# Mutations in a nanobody designed against the regulatory protein MarR

Target, MarR from an unclassified Bacillota bacterium: MERPKHLGARVRVLAQNIKQAFDRKLTALGLTTQQSFVLRYLYEHSEEKVYPKDIEKRFDLTHPTVSGLIQRLEAKDFVVCEPDDDDHRCKRIRMTQKAETCQQEIFRHILSTERILTAGMSPEEVETFLRLLSLANDNLCAELQKEELEQ

Starting nanobody (VHH): QVQLVESGGGSVQAGGSLRLSCAASGNTSSIQVYGWFRQAPGKEREGVAALFTKTGNTYYADSVKGRFTVSLDNAKNTVYLQMNSLKPEDTALYYCAALASVKLPYTGEYILDLYWGQGTQVTVSA

Structure prediction before any mutation:
């Protein structure tokens, strides 16, 4: 009797369940997935001036798409669009306190998810799981890279 | 890659103080959050404190509020946990953790990756 399971299918199912848990958390915070990525970018660059053009470049999005994202974030009080002191023609985008709180909740969710995923595993089992997952990913990435070069 | 090394653990009597250190090395500019966790024998690992590197905001578990303080020395890439008014219930293996922004090589997407130190033992005797 065949014993191998579909590793690829099971990894895909796990990834979907992780995504579903994350999407539920985002919905509770009043965010879409794309909005949460923009807020994380703003957090990462909070010591810098961020303009809509930076978001266009970072996420490979059109100007109308980014304008709509910013407008919706501003309407929900997640960002403020301000004239820049150094360049009055450009509006600087800055996170609100509400958005900072949401970013902290998202980070806490990430940490909580890791604890849930590893529940019932020994430290050695967690380390082995991570190593084997990395190995499987490296094997597939190497094959994909080889196929690219053969085109 | 980020490496974390804890130090400063030890034994102390109830009411005493200890300061834990966590030295970060590697791609430390990518670190978005430092966390302190602890695990007592027979219990689950629990979050103790967190520090958000870009804003400086800190968060604490209710069980340690007012007694523990997390801080960051950017010049040394070292996060500290100052533990005052220690109780026997604080006895645990203490871990430093970091969430770092990592660019995926295949898609170019940024994700958060989680790094752990080896842990440092804190023992508080009655």

The site was a mostly helical surface of MarR. Its hydrophobic residues F107 and L111 were flanked by R40, Y43, E44, Q104 and E114, and the nanobody approached it with all three CDRs and part of its framework. Residues are numbered sequentially along each chain, not by an antibody scheme.

Every structure here, and every gain, loss or lack of change, was computed rather than measured. Each candidate was built on and compared with the reference, meaning the best design up to that point. All mutations were in the nanobody.

## L114S

L114S in CDR3 left the modelled interaction essentially unchanged. The serine lay against target E114, as the leucine had, so this contact apparently did not need a large hydrophobic side chain. New contacts elsewhere, including a hydrogen bond from nanobody N57 to target E100, brought no net benefit. The starting design remained the reference.

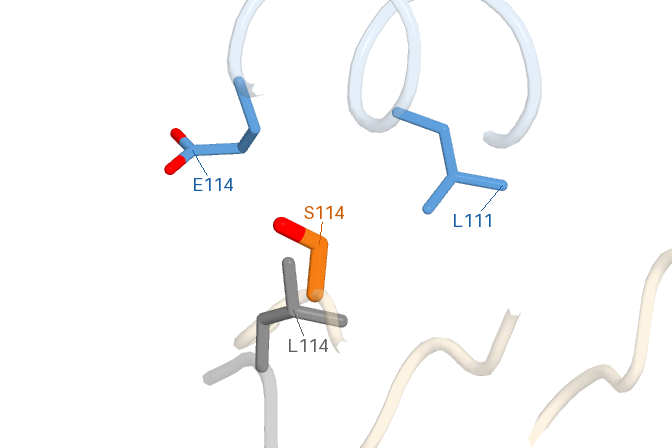
L114S beside target L111 and E114, with the old side chain gray, the new one orange and the target's residues blue. In every panel, a dashed line is a polar contact in that particular model; the text follows the consensus of the predictions, so the two can differ.

## F52W and T55Y

With F52W and T55Y in CDR2, the modelled interaction became much weaker. F52 had rested against target Y43, Q104 and F107, and T55 against Y43. The candidate could not be placed reliably on the target. Two larger aromatic side chains may have crowded this area, though neither was tested alone.

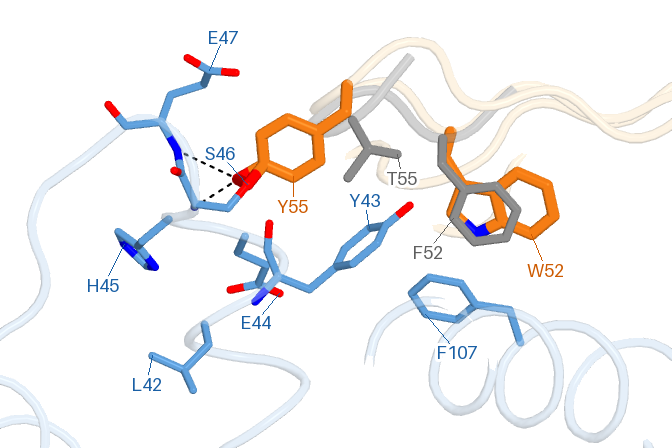
T55Y and F52W with target residues L42 to E47 and F107.

## K54H and Y110E

Combining K54H in CDR2 with Y110E in CDR3 weakened the modelled interaction. K54 had contacted target Y43 and E44, with a backbone hydrogen bond to Y43. Nanobody Y110 had lain against target R58 and made a backbone hydrogen bond to R40. No dependable pose emerged, so the loss could not be assigned to either mutation.

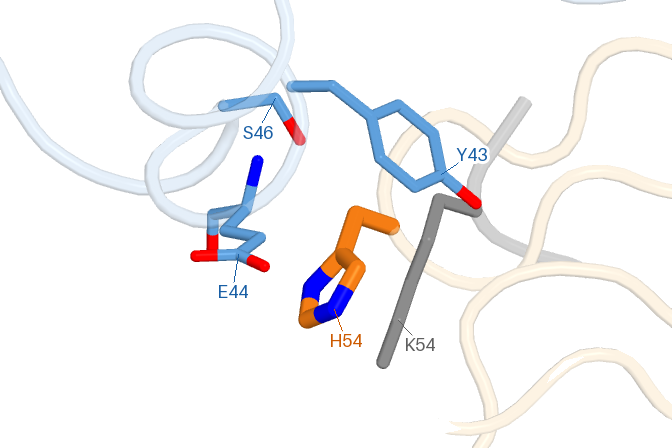
K54H with target Y43, E44 and S46.

## T53A and Y59S

The modelled interaction held steady with T53A and Y59S, both in CDR2. A53 kept the threonine's backbone hydrogen bond to target Y43, a type of bond that needs no particular side chain. Y59 had touched and hydrogen-bonded to target Q104, whereas S59 bonded to R108. One polar contact may have substituted for the other. The pair was not kept.

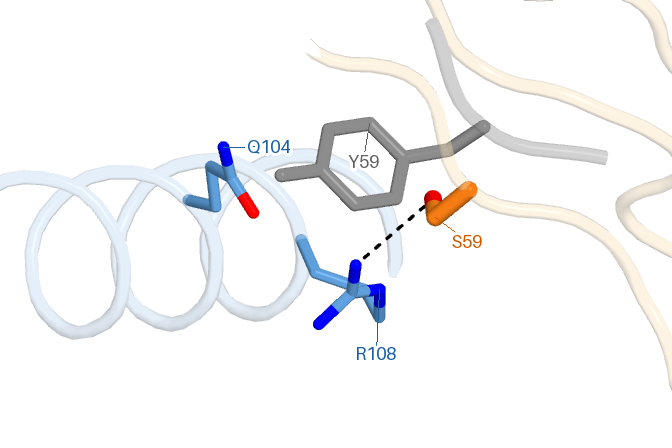
Y59S with target Q104 and R108.

## K54E

K54E made the modelled interaction far weaker. The lysine had lain against target Y43 and E44, and the glutamate version had no trustworthy pose. Replacing a positive charge with a negative one beside E44 probably introduced repulsion. A preference for positive charge here would also fit the earlier candidate carrying the mostly neutral histidine.

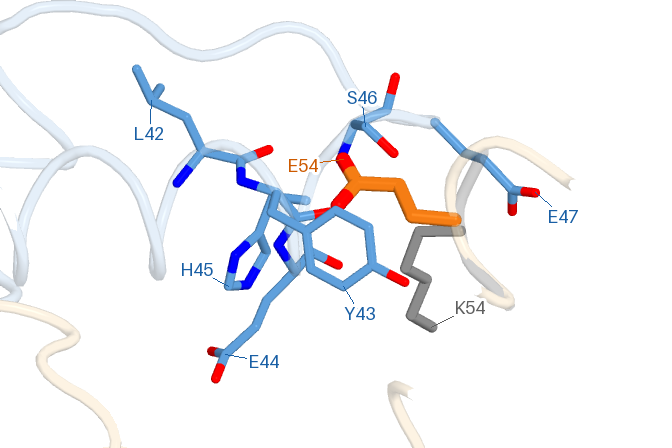
K54E, laid onto the earlier design's pose, with target residues L42 to E47.

## Y59Q

Y59Q made no appreciable difference to the modelled interaction. Like the serine before it, glutamine gave up the tyrosine's contacts with target Q104 and hydrogen-bonded to R108. Nanobody Y106 also lost contact with target L144. Position 59 thus seemed to accept polar side chains of quite different sizes. The reference stayed as it was.

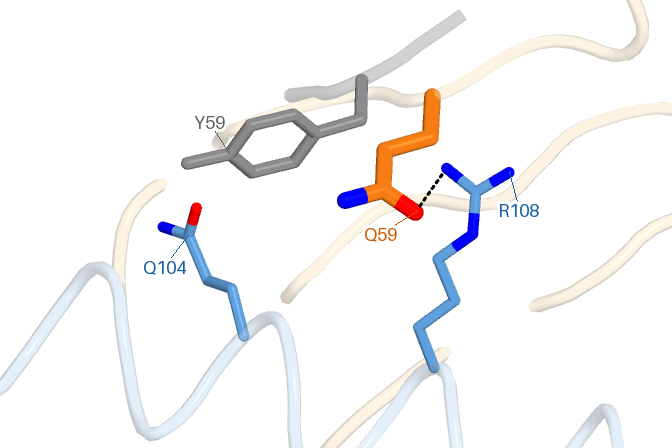
Y59Q with target Q104 and R108.

## T55S

The modelled interaction got weaker with T55S. The threonine had rested against target Y43, but the serine candidate's placement was too uncertain to yield contacts. Serine keeps the hydroxyl and lacks the methyl group, which may have helped with packing or with holding CDR2 in shape.

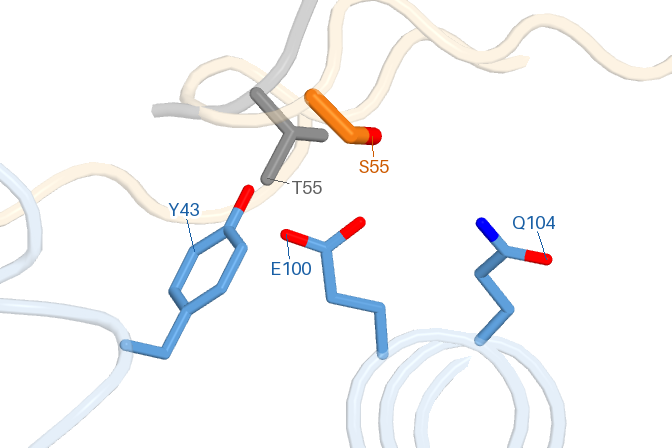
T55S with target Y43, E100 and Q104.

## N57D

N57D in CDR2 strengthened the modelled interaction greatly. The asparagine had only grazed target E100 and Q104, while the aspartate hydrogen-bonded to Q104. A carboxylate is a good acceptor for the amide hydrogens of glutamine, which may explain part of the gain.

The surrounding contacts shifted too. Nanobody F52 and Y59 reached target R108, and L99 met F107, while Q32 and T53 lost their backbone hydrogen bonds to Y43. This candidate became the reference, and in it T55 also hydrogen-bonded to target Q104.

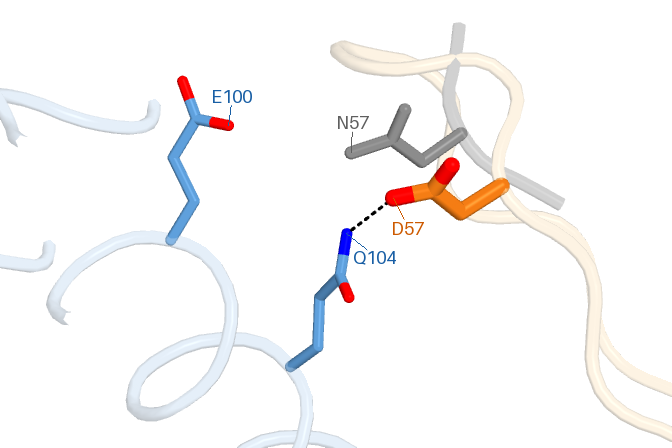
N57D with target E100 and Q104.

## D57I

Changing the new aspartate with D57I left the modelled interaction much weaker. Isoleucine has no side-chain group that could keep the hydrogen bond to target Q104, and the candidate found no convincing position. This supported the idea that position 57 needed a polar partner for Q104. D57 was retained.

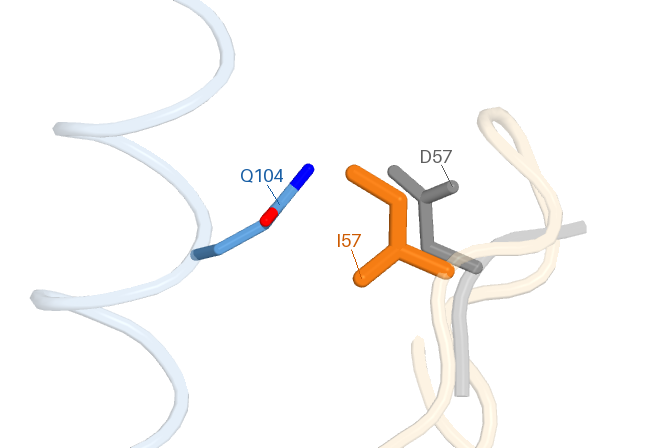
D57I with target Q104.

## F52L and I111G

A large weakening of the modelled interaction followed F52L in CDR2 and I111G in CDR3. F52 had been in contact with target Q104, F107 and R108, while nanobody I111 only brushed R40. The candidate's pose was unreliable. Losing the aromatic ring may have cost packing, and glycine may have loosened CDR3, but this candidate could not separate the two effects.

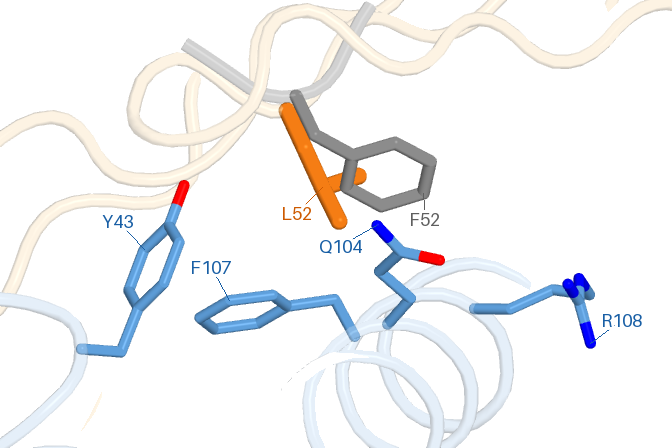
F52L with target Y43, Q104, F107 and R108.

## T55I

T55I gave a weaker modelled interaction. The isoleucine still lay against target Y43 and also reached E100, but the threonine's hydrogen bond to Q104 was gone. Since serine had also done worse, on the starting design, position 55 appeared to favor threonine's combination of a hydroxyl and a small branched shape.

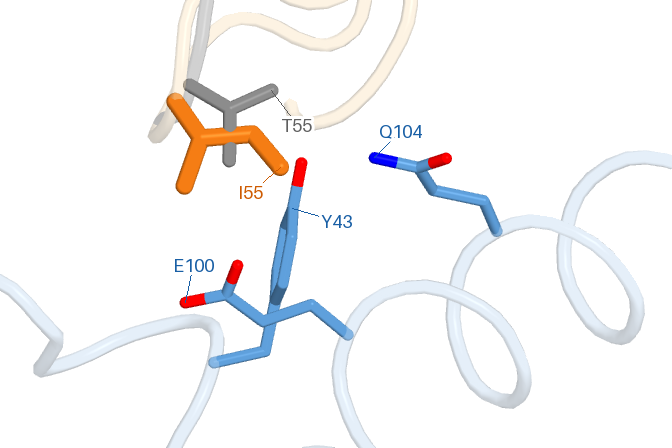
T55I with target Y43, E100 and Q104.

## L112W

With L112W in CDR3, the modelled interaction weakened sharply. Tryptophan touched the same target residues as leucine: R40, F107 and I110. Nanobody S101 and the backbone of I111 even gained hydrogen bonds to R40, although F52 lost contact with R108. These changes did not account for so large a drop, but the bulky ring may have fitted the space poorly.

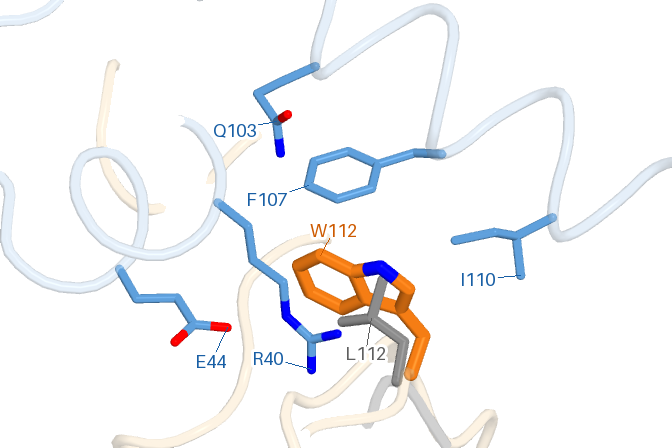
L112W with target R40, E44, Q103, F107 and I110.

## F52L

On its own, F52L weakened the modelled interaction. Leucine kept the contacts with target Q104 and F107 but traded R108 for Y43. Nanobody Q32 and T53 regained their backbone hydrogen bonds to Y43, while T55 and D57 lost their bonds to Q104 and Y59 lost its bond to R108.

Much of the rearrangement seen with N57D was therefore undone, suggesting that the phenyl ring helped hold CDR2 against Q104 and R108. The loss was smaller than with F52L and I111G together, so the glycine had probably added a cost of its own.

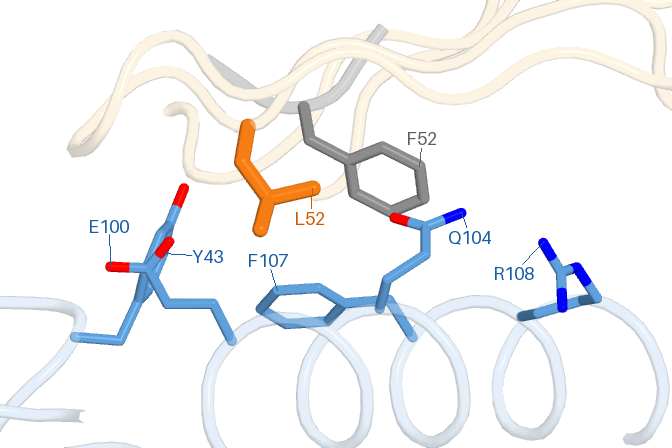
F52L with target Y43, E100, Q104, F107 and R108.

## L112R

L112R produced a far weaker modelled interaction. The leucine had sat against target R40, F107 and I110, and the arginine candidate could not be positioned with confidence. A long, positively charged side chain was probably ill suited to a largely hydrophobic spot next to another arginine. Together with the tryptophan result, this pointed to a preference for a medium-sized nonpolar residue.

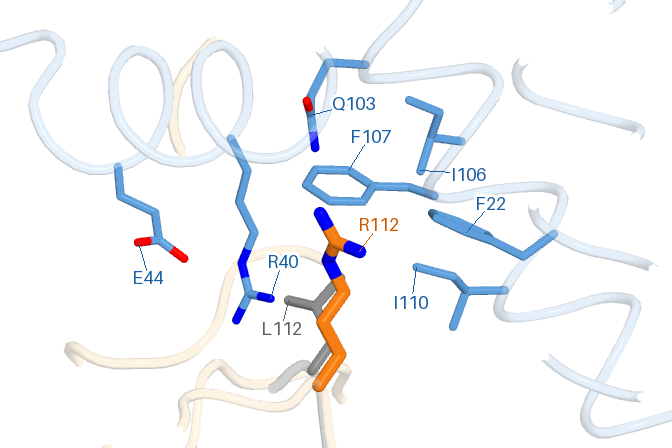
L112R with target F22, R40, E44, Q103, I106, F107 and I110.

## Y106R and L114S

The modelled interaction got stronger with Y106R and L114S, both in CDR3. Y106 had touched target C141, whereas R106 made no lasting contact with the target. L114 had lain against target L111 and E114. The serine stayed against E114 and added a hydrogen bond to it, a natural pairing of hydroxyl and carboxylate.

That bond may have helped, but L114S alone had been neutral on the starting design and Y106R was never tested separately, so neither could take the credit. Both were carried into the new reference.

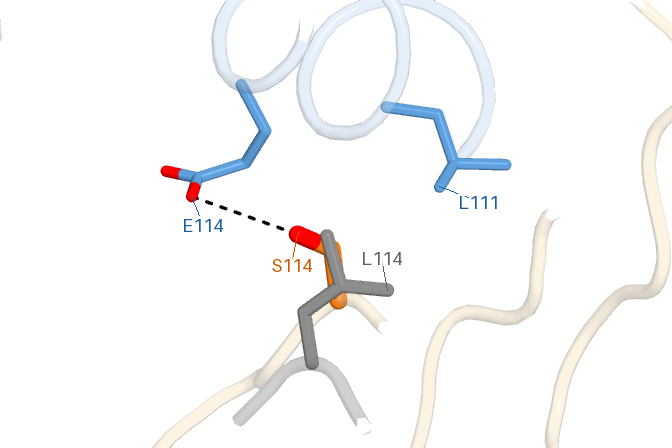
L114S with target L111 and E114.

## L112V and S114Y

L112V and S114Y together made the modelled interaction much weaker. Leucine had been in contact with target R40 and F107, but the shorter valine lost F107 and only skimmed R40 and I110. Y114 spread across target I110, L111 and E114, exchanging the serine's hydrogen bond to E114 for one to the backbone of I110. Nanobody R45 also lost contact with target R115.

Poorer filling at position 112 would fit the earlier results there, though the tyrosine may also have contributed. Neither mutation was kept.

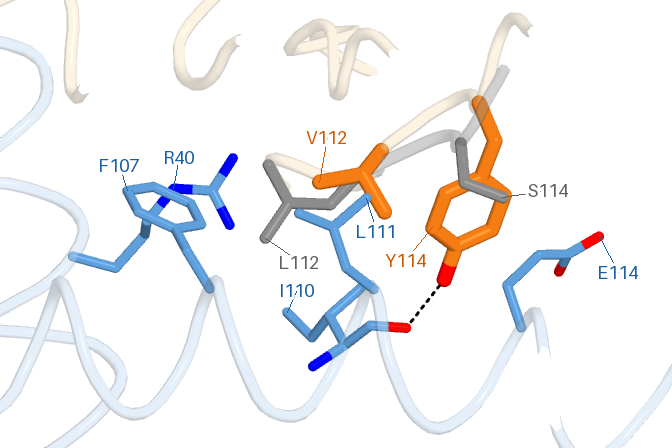
S114Y and L112V with target R40, F107, I110, L111 and E114.

## The resulting design

The best design overall carried N57D, Y106R and L114S: QVQLVESGGGSVQAGGSLRLSCAASGNTSSIQVYGWFRQAPGKEREGVAALFTKTGDTYYADSVKGRFTVSLDNAKNTVYLQMNSLKPEDTALYYCAALASVKLPRTGEYILDSYWGQGTQVTVSA

Its modelled interaction was much stronger than that of the starting design, and the interface was predicted with moderate confidence.

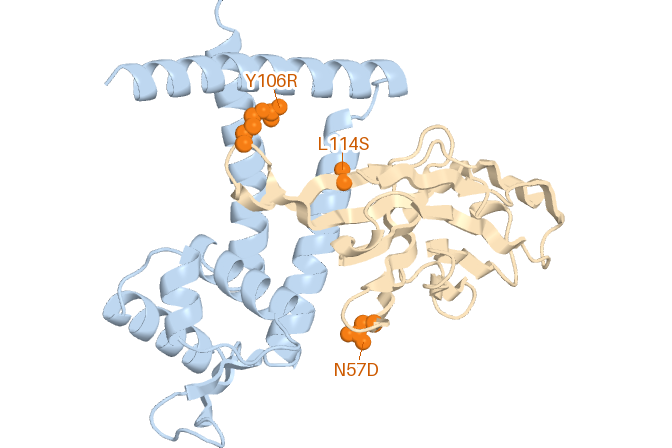
The whole final complex, with the target pale blue, the nanobody pale orange and the side chains that differ from the start as orange spheres.

## What the predictions favored at this site

The predictions favored hydrophobic cover over target F107 and L111, supplied by nanobody V33, F37, F52, L99, L112 and W116. Of these, only positions 52 and 112 were varied, and they did best with phenylalanine and leucine respectively.

Around that patch, the predictions favored well-matched polar side chains. Nanobody D57 and T55 hydrogen-bonded to target Q104, with aspartate preferred despite the like charge of nearby E100. Positively charged K54 suited target Y43 and E44. Serine at 114 offered a hydrogen bond to target E114, though its own benefit was unproven. On the starting design, position 59 tolerated serine or glutamine, and position 53 tolerated alanine.

The changes to avoid, according to the predictions, were a negative charge at 54, a hydrophobic residue at 57, serine or isoleucine at 55, leucine at 52, and a bulky or positively charged side chain at 112.